# Mutating a minibinder against 5-hydroxyisourate hydrolase

A tyrosine near the C-terminus marks this site on 5-hydroxyisourate hydrolase from Protostomia. It shares the surface with two histidines, two leucines and an exposed glycine.

Target sequence: MAQGSPLTTHILDTARGCPARNVPISLYRRQNDGWHLLANGATNNDGRCPGLLTQQQFTQGTYKLYFDTGAYYNMLDEKGFFPYVEVVFVINEPNQHYHVPLLLSPYSYSTYRGS

Starting minibinder, 89 residues: SSDEREERLIERAERVVLRELRRRYRAEGYEPSSLVADKNPGIFIFVVKIQRKSGKFKVFLIQARRTSEPLVFRFRFEKSGETFEARIQ

Structure prediction before any mutation:
């Protein structure tokens, strides 16, 4: 049985009206000596990055999603204001599902916590 | 179950969004060309592109929230702030 992903994201390009595909993503967990890399990936054609981490990897702590939005706009031969976007959040109940999407345009972004 | 119910609700909300955009913009030659949806409990987010044959397009960011009526959602066009309610049954 495939494991459920406890942490998901979804990048939507609100200027072009499409998923933001091929966006490099890194996931970190805060450790005593800084940020510890847990996973690397890139968004697929749907703007999602499935299988980013497993339930076993997902424990209480402070996490960071790094979105290489600069690489995304470079691939489109376009300029964006943000060379990258980082979203830092706290997980107190790792048994719940967390959805942290990114609504992205060249000069604006927003995120929210879903479940 | 509840996940399946949410999937059915977002699909019906998608139809409402598309119907409304067609109603508003088809006479100007626009037709929907893509829709991306993001589901959250109680809140659906739609990014919809509508496009003319010339390639000119518009993109709408629309939030759909539950109201006190179980099958009635309030839809908000995020850029303009305009809202409307519709039953998604």
């Amino acid at each position: 049985m495939a494991q459920g992903s406890p942490l998901t994201t979804h990048i939507l390009d609100t200027a072009r009206g499409c998923p933001a595909r091929n966006v490099p993503i890194s996931l970190y967990r805060r450790q005593n000596d800084g940020w510890h890399l847990l996973a690397n990936g890139a968004t697929n054609n749907d703007g999602r990055c499935p299988g980013l981490l497993t339930q076993q990897q997902f424990t209480q702590g402070t996490y960071k999603l790094y979105f290489d939005t600069g690489a995304y706009y470079n691939m489109l031969d376009e300029k964006g204001f943000f060379p990258y976007v980082e979203v830092v959040f706290v997980i107190n109940e790792p048994n719940q599902h967390y959805h942290v999407p990114l609504l992205l345009s060249p000069y604006s972004y927003s995120t929210y916590r879903g479940s | 179950s509840s996940d399946e119910r949410e999937e059915r609700l977002i699909e019906r909300a998608e139809r409402v969004v598309l119907r409304e955009l067609r109603r508003r913009y088809r006479a100007e030659g626009y037709e929907p060309s893509s829709l991306v949806a993001d589901k959250n409990p109680g809140i659906f987010i739609f990014v919809v592109k509508i496009q003319r044959k010339s390639g000119k397009f518009k993109v709408f960011l629309i939030q759909a929230r539950r109201t006190s009526e179980p099958l009635v959602f309030r839809f908000r066009f995020e850029k303009s702030g305009e809202t409307f309610e519709a039953r998604i049954q």

The binder meets the target with three strands. On the first, D38 hydrogen-bonds to that tyrosine, target Y112, and to target H10 and H99. The second and third contribute mainly aliphatic side chains.

All structures and outcomes here come from computational prediction, and none has been measured. Each mutant is built on, and compared with, the best design so far, called the template. Residues belong to the binder unless marked as the target's.

## A37Q

A37, on the first strand, only grazes target H10 and R48. With glutamine here, predicted affinity is far lower, and the binder cannot be placed reliably. The position may have too little room for a longer side chain.

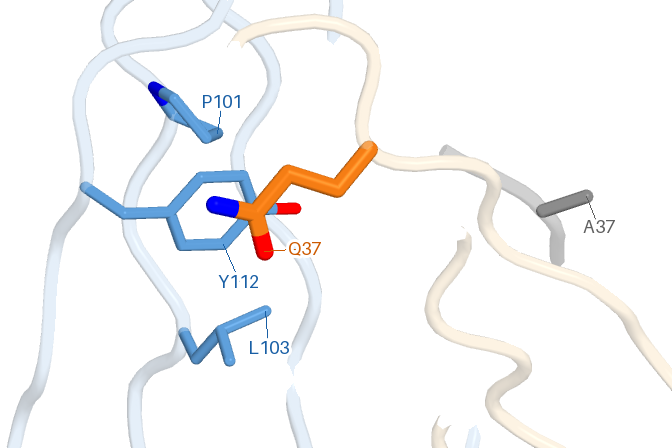
A37Q near target P101, L103 and Y112, with the old side chain gray, the new one orange and target residues blue. In every panel, a dashed line is a polar contact in that particular model; the text goes by what most predictions agree on, which may be fewer bonds.

## A37G/K49D/L61I

A37 loses its methyl group, second-strand K49 gives up a light contact with target R16 and G17, and third-strand L61, which rests on target L103, becomes isoleucine. The modelled interface deteriorates sharply, leaving no dependable binding mode. Glycine could loosen the strand, or isoleucine's branching could spoil the fit, but the effects cannot be separated.

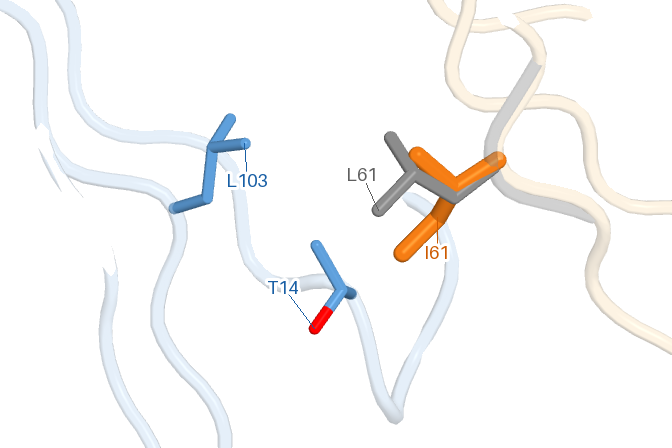
L61I with target T14 and L103.

## P41G/K49S/V59N

Loop residue P41 lies against target S115, K49 skims target R16 and G17, and third-strand V59 covers target G17. This set is predicted to be strongly deleterious, and no convincing complex emerges. A more flexible loop and a polar amide in place of valine are both plausible costs.

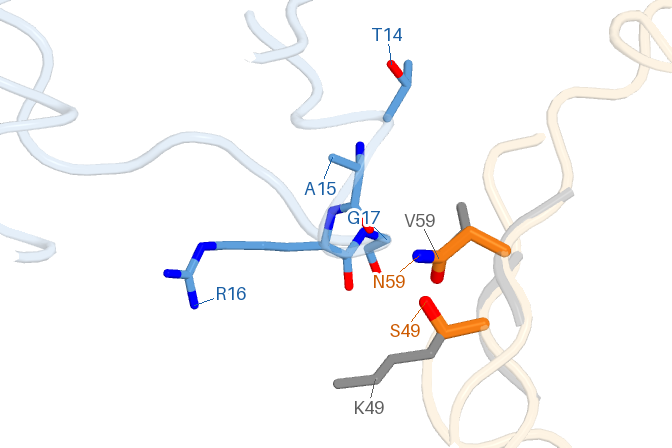
V59N and K49S with target T14, A15, R16 and G17.

## K49Y/L61Y/K79H

Tyrosines replace the peripheral K49 and L61, the partner of target L103, while histidine replaces K79, a loop residue without a persistent contact. The mutations are expected to reduce affinity greatly. The binder's placement becomes uncertain, perhaps because a rigid ring cannot use the space that leucine fills.

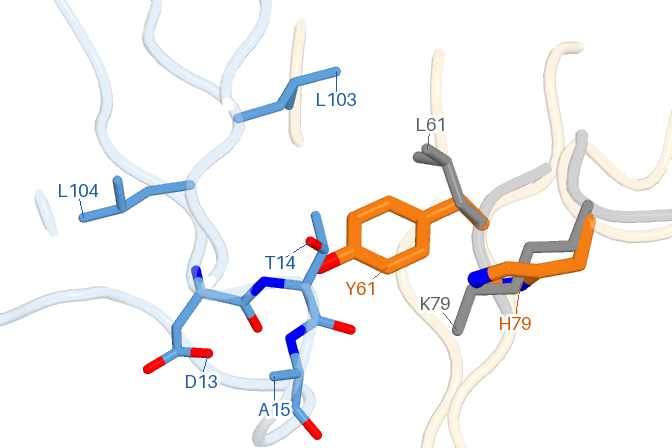
L61Y and K79H with target D13, T14, A15, L103 and L104.

## I10L/S34N/Q63E

S34, on the first strand, hydrogen-bonds to the backbone of target G17. Neither I10 in the first helix nor Q63 on the third strand has a lasting target contact. Predicted affinity is much higher, and this mutant becomes the template.

N34 makes the same backbone bond, a job that suits a small amide, while L10 and E63 remain out of steady contact. The contacts do not explain the gain, and no single mutation can take the credit.

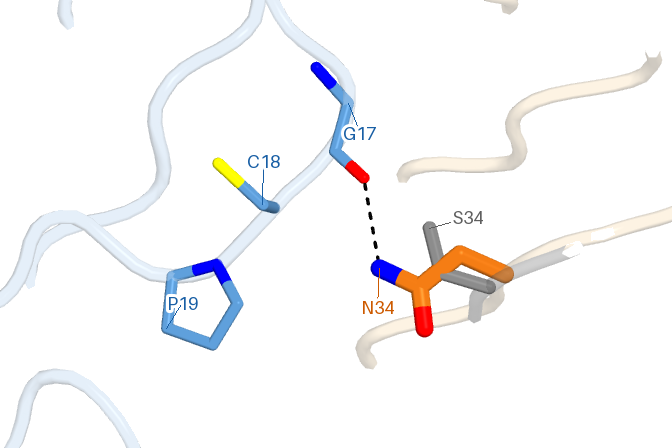
S34N with target G17, C18 and P19.

## A37L/D38L/F57R

Leucines replace A37 and D38, the residue bonded to target H10, H99 and Y112. Third-strand F57, which brushes target A15, becomes arginine. The modelled interface deteriorates severely, with no reliable arrangement of the chains. Leucine's side chain cannot hydrogen-bond, so lost polar contacts probably contribute.

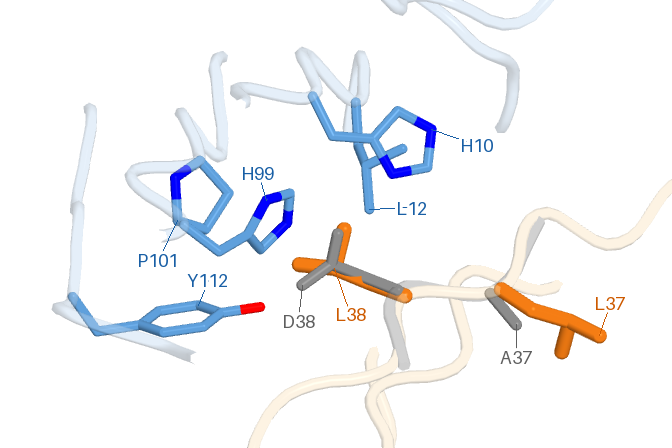
D38L and A37L with target H10, L12, H99, P101 and Y112.

## D3E/N34V/I45Y

D3 is a helix residue with no regular partner on the target. N34 bonds to the backbone of target G17, and second-strand I45 sits against target L103 and Y112. Predicted affinity is far lower for this mutant, whose binding geometry is unresolved. Valine lacks asparagine's hydrogen-bonding group and tyrosine may crowd its neighbours, so either could be responsible.

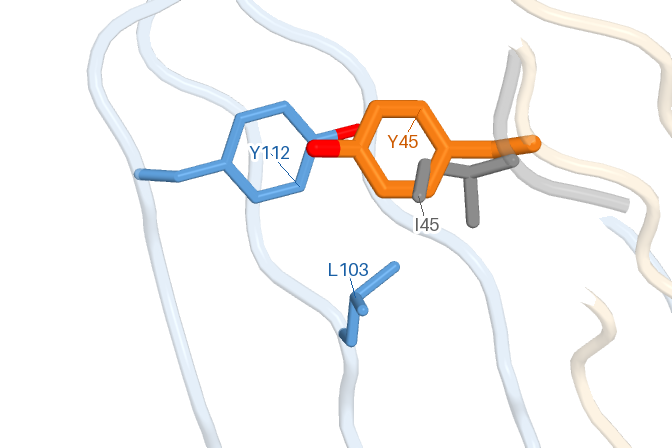
I45Y with target L103 and Y112.

## A37E/D38M/N40M

These first-strand mutations alter the small A37, the hydrogen-bonding D38, and N40, which leans on target G114 in this template. Together they are predicted to be highly deleterious. No trustworthy complex results, suggesting that a carboxylate at 37 cannot stand in for the one at 38, at least alongside these methionines.

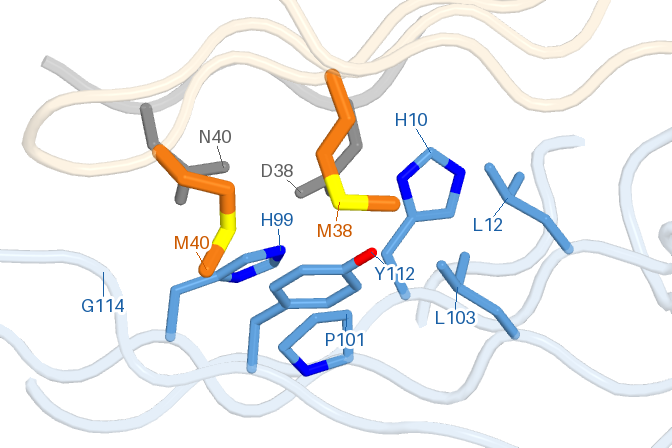
D38M and N40M with target H10, H99, Y112 and G114.

## V36F/V47Y/K49Y

V36, on the first strand, nestles against target L12, C18 and P19. V47, on the second, meets target L12, T14 and G17, with K49 at the fringe. Making all three aromatic is expected to reduce affinity drastically. The binder finds no clear position, plausibly because large rings hold apart surfaces that valines allow to meet.

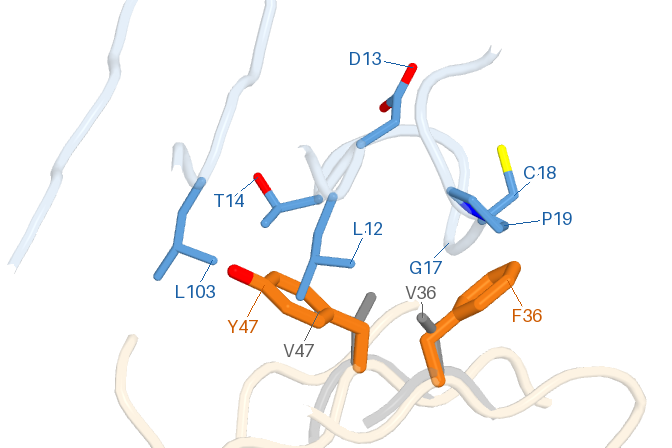
V47Y and V36F with target L12, T14, G17, C18 and P19.

## I45F/V47Y/V59Q

I45 contacts target L103 and Y112, while V47 and V59 converge on target G17. With all three enlarged, predicted affinity is much lower and the complex is poorly defined. Glycine has no side chain, so its partners approach the backbone closely and may have little room to grow.

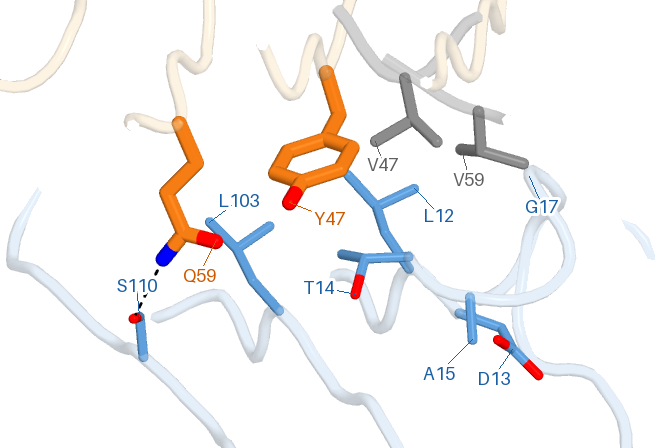
V47Y and V59Q with target L12, T14, G17 and L103.

## V59L

The valine over target G17 becomes leucine, one carbon larger. This change is predicted to be strongly deleterious, and the binder no longer docks convincingly. Both residues are hydrophobic, so shape is the likely issue: leucine reaches farther and lacks the beta-branching that favors strands.

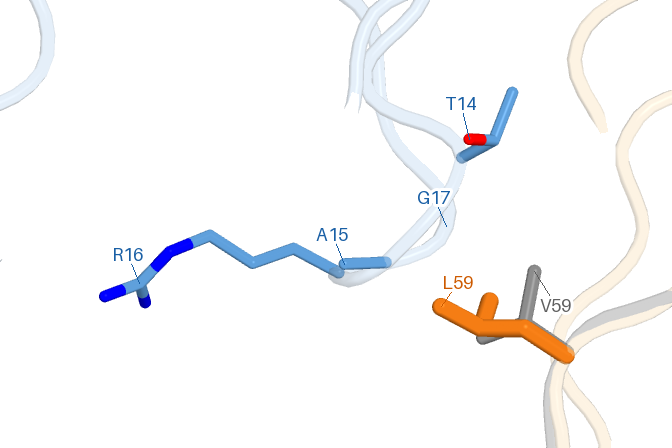
V59L with target T14, A15, R16 and G17.

## P41R/F57L/V59I

P41 touches target S115, F57 just reaches target A15, and V59 lies on target G17. The modelled interface deteriorates greatly, although the complex can still be interpreted.

R41 sits near target R113, L57 has no steady contact, I59 meets target R16 and G17, and D38 gains contact with target L12. Repulsion between the arginines or extra bulk at 59 may outweigh the added packing.

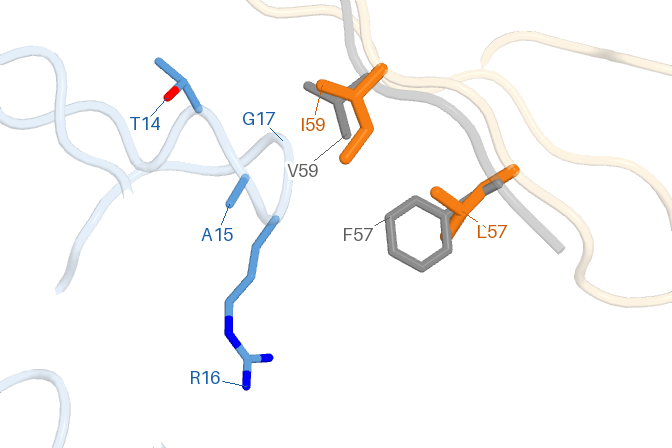
V59I and F57L with target T14, A15, R16 and G17.

## L61M

Methionine replaces the leucine facing target L103. Predicted affinity is lower. M61 keeps the same partner, so the contacts offer no direct explanation, though a more flexible side chain may cost more to hold in place.

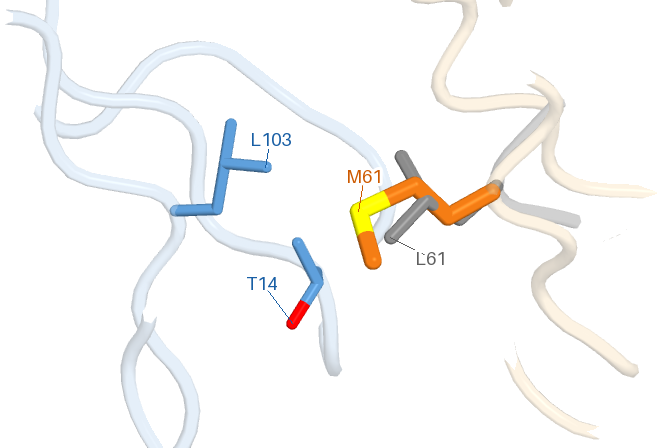
L61M with target T14 and L103.

## D38Q

The aspartate linking target H10, H99 and Y112 becomes a longer, neutral amide. This mutation is expected to reduce affinity steeply, and it leaves no credible binding mode. Glutamine can still hydrogen-bond, which suggests that the site needs aspartate's charge, its short reach, or both.

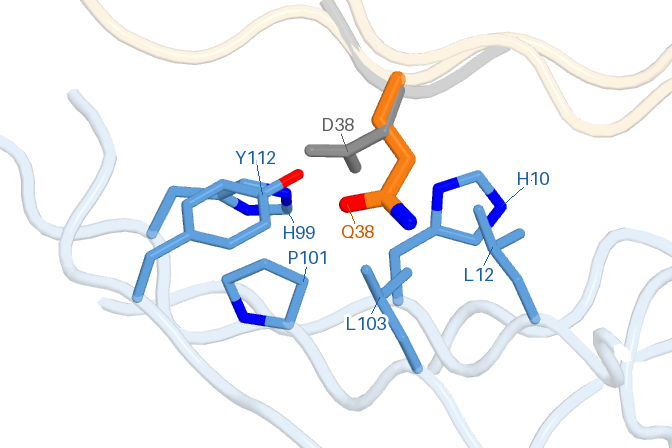
D38Q with target H10, H99 and Y112 and their neighbours.

## A37S/D38H/P41D

A37 gains a hydroxyl near target H10 and R48, histidine takes D38's place among the target histidines, and aspartate replaces P41 beside target S115. Predicted affinity is far lower, with the binder's orientation left in doubt. Given D38Q, losing D38 could be enough, although the other mutations may add to the cost.

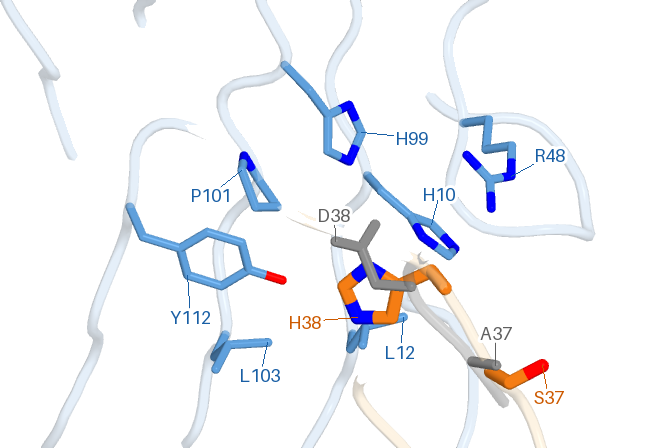
D38H and A37S with target H10, R48, H99 and Y112.

## L10M/P41I/E63I

Of these residues, only P41 has a consistent partner, target S115. The combination is predicted to be beneficial, and all three mutations pass into the template.

I41 makes backbone-to-backbone hydrogen bonds with target R113 and S115, I63 rests on target Y112, and M10 has no steady contact. Nearby, D38 gains a salt bridge to target R48, and N40 settles against target H99 and bonds to its backbone. Replacing proline frees a backbone NH and relaxes the loop's geometry, which may help it pair with the target's tail, though that change is not isolated here.

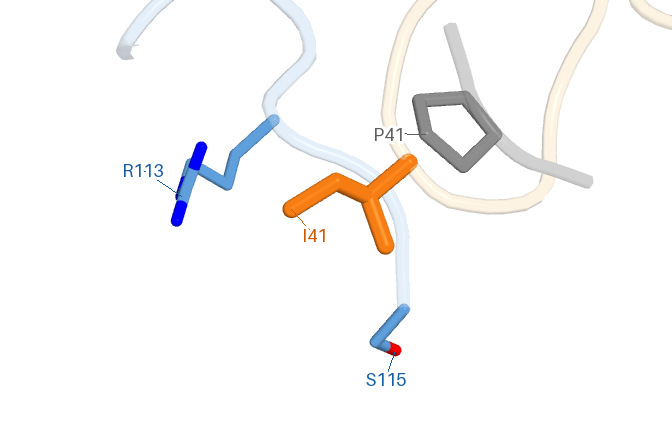
P41I with target R113 and S115.

## N40D/I41R/I43L

N40 now hydrogen-bonds with target H99, Y112 and R113, I41 pairs with the tail's backbone, and second-strand I43 contacts target Y112 and G114. The mutations are predicted to be roughly neutral, so the template stays.

D40 forms a salt bridge with target R113 and bonds to the backbone of target G114. R41 lies along target R113, G114 and S115, but loses the backbone pairing and brings like charges together. L43 retains only target G114. Gains and losses may cancel, with D40 perhaps offsetting the repulsion suspected in the earlier R41 mutant.

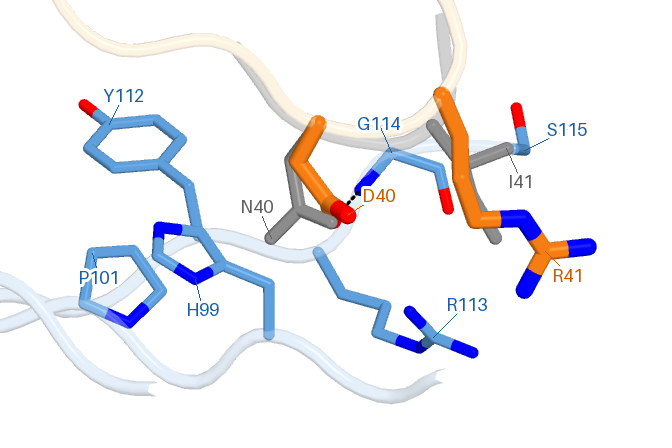
N40D and I41R with target H99, Y112, R113, G114 and S115.

## N34Y/V36M/I63F

N34 bonds to target G17, V36 fits against target L12, C18 and P19, and I63 touches target Y112. When all three grow, the modelled interface deteriorates markedly, and no well-defined complex remains. Crowding or loss of the asparagine's hydrogen bond could account for this.

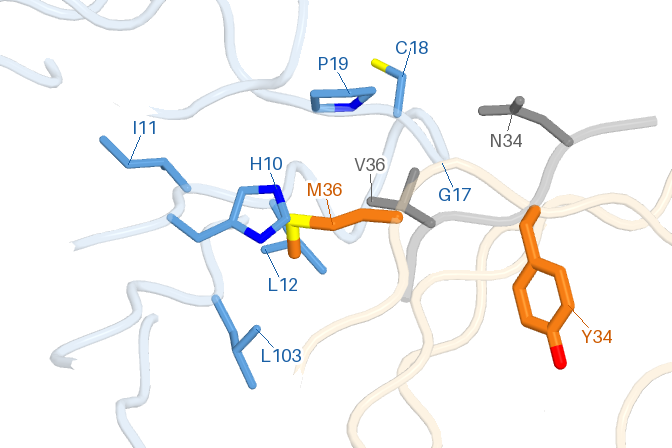
V36M and N34Y with target L12, G17, C18 and P19.

## I63E

The isoleucine against target Y112 reverts to glutamate. Predicted affinity is higher, making this mutant the template.

E63 has no steady target contact. D38 gains packing against target Y112, I41 trades its backbone bond with target S115 for one with target G114, and I43 loses contact with target G114. Glutamate may act indirectly by letting the tail settle differently. The result also suggests that the gain from L10M/P41I/E63I comes from position 10, position 41 or both.

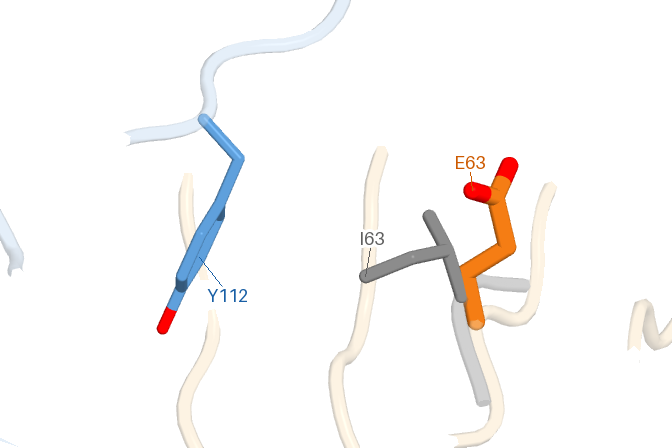
I63E with target Y112.

## The best design: I10M/S34N/P41I/Q63E

The I63E mutant is the best design overall. Its predicted affinity is far higher than that of the starting binder, and its interface is modelled with confidence.

Final sequence: SSDEREERLMERAERVVLRELRRRYRAEGYEPSNLVADKNIGIFIFVVKIQRKSGKFKVFLIEARRTSEPLVFRFRFEKSGETFEARIQ

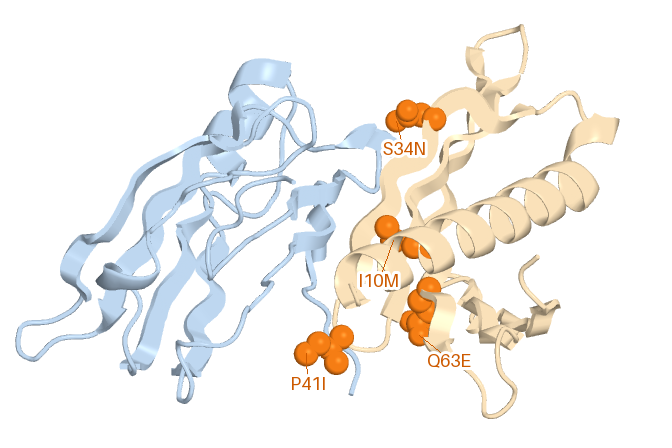
The final complex, with the target pale blue, the binder pale orange and side chains that differ from the start shown as orange spheres.

## What this target wants from a binder

The predictions favor aspartate at 38, where a short carboxylate can engage target H10, H99, Y112 and R48. Every mutant lacking it has much lower predicted affinity.

Around it they favor compact aliphatic residues: valines at 36, 47 and 59 over the target stretch from L12 to P19, isoleucine at 45 against target Y112, leucine at 61 against target L103, and alanine at 37. Single mutations support the choices at 37, 59 and 61, whereas the others rest on combined changes.

At the edges, the favored designs hydrogen-bond to the target's backbone through small polar side chains at 34 and 40 and the main chain of I41, while I43 lies against the tail. Glutamate is preferred to isoleucine at 63, even though isoleucine makes the direct contact.

The predictions argue against aromatic or longer side chains on the closely packed strands and, more tentatively, against an uncompensated positive charge beside target R113.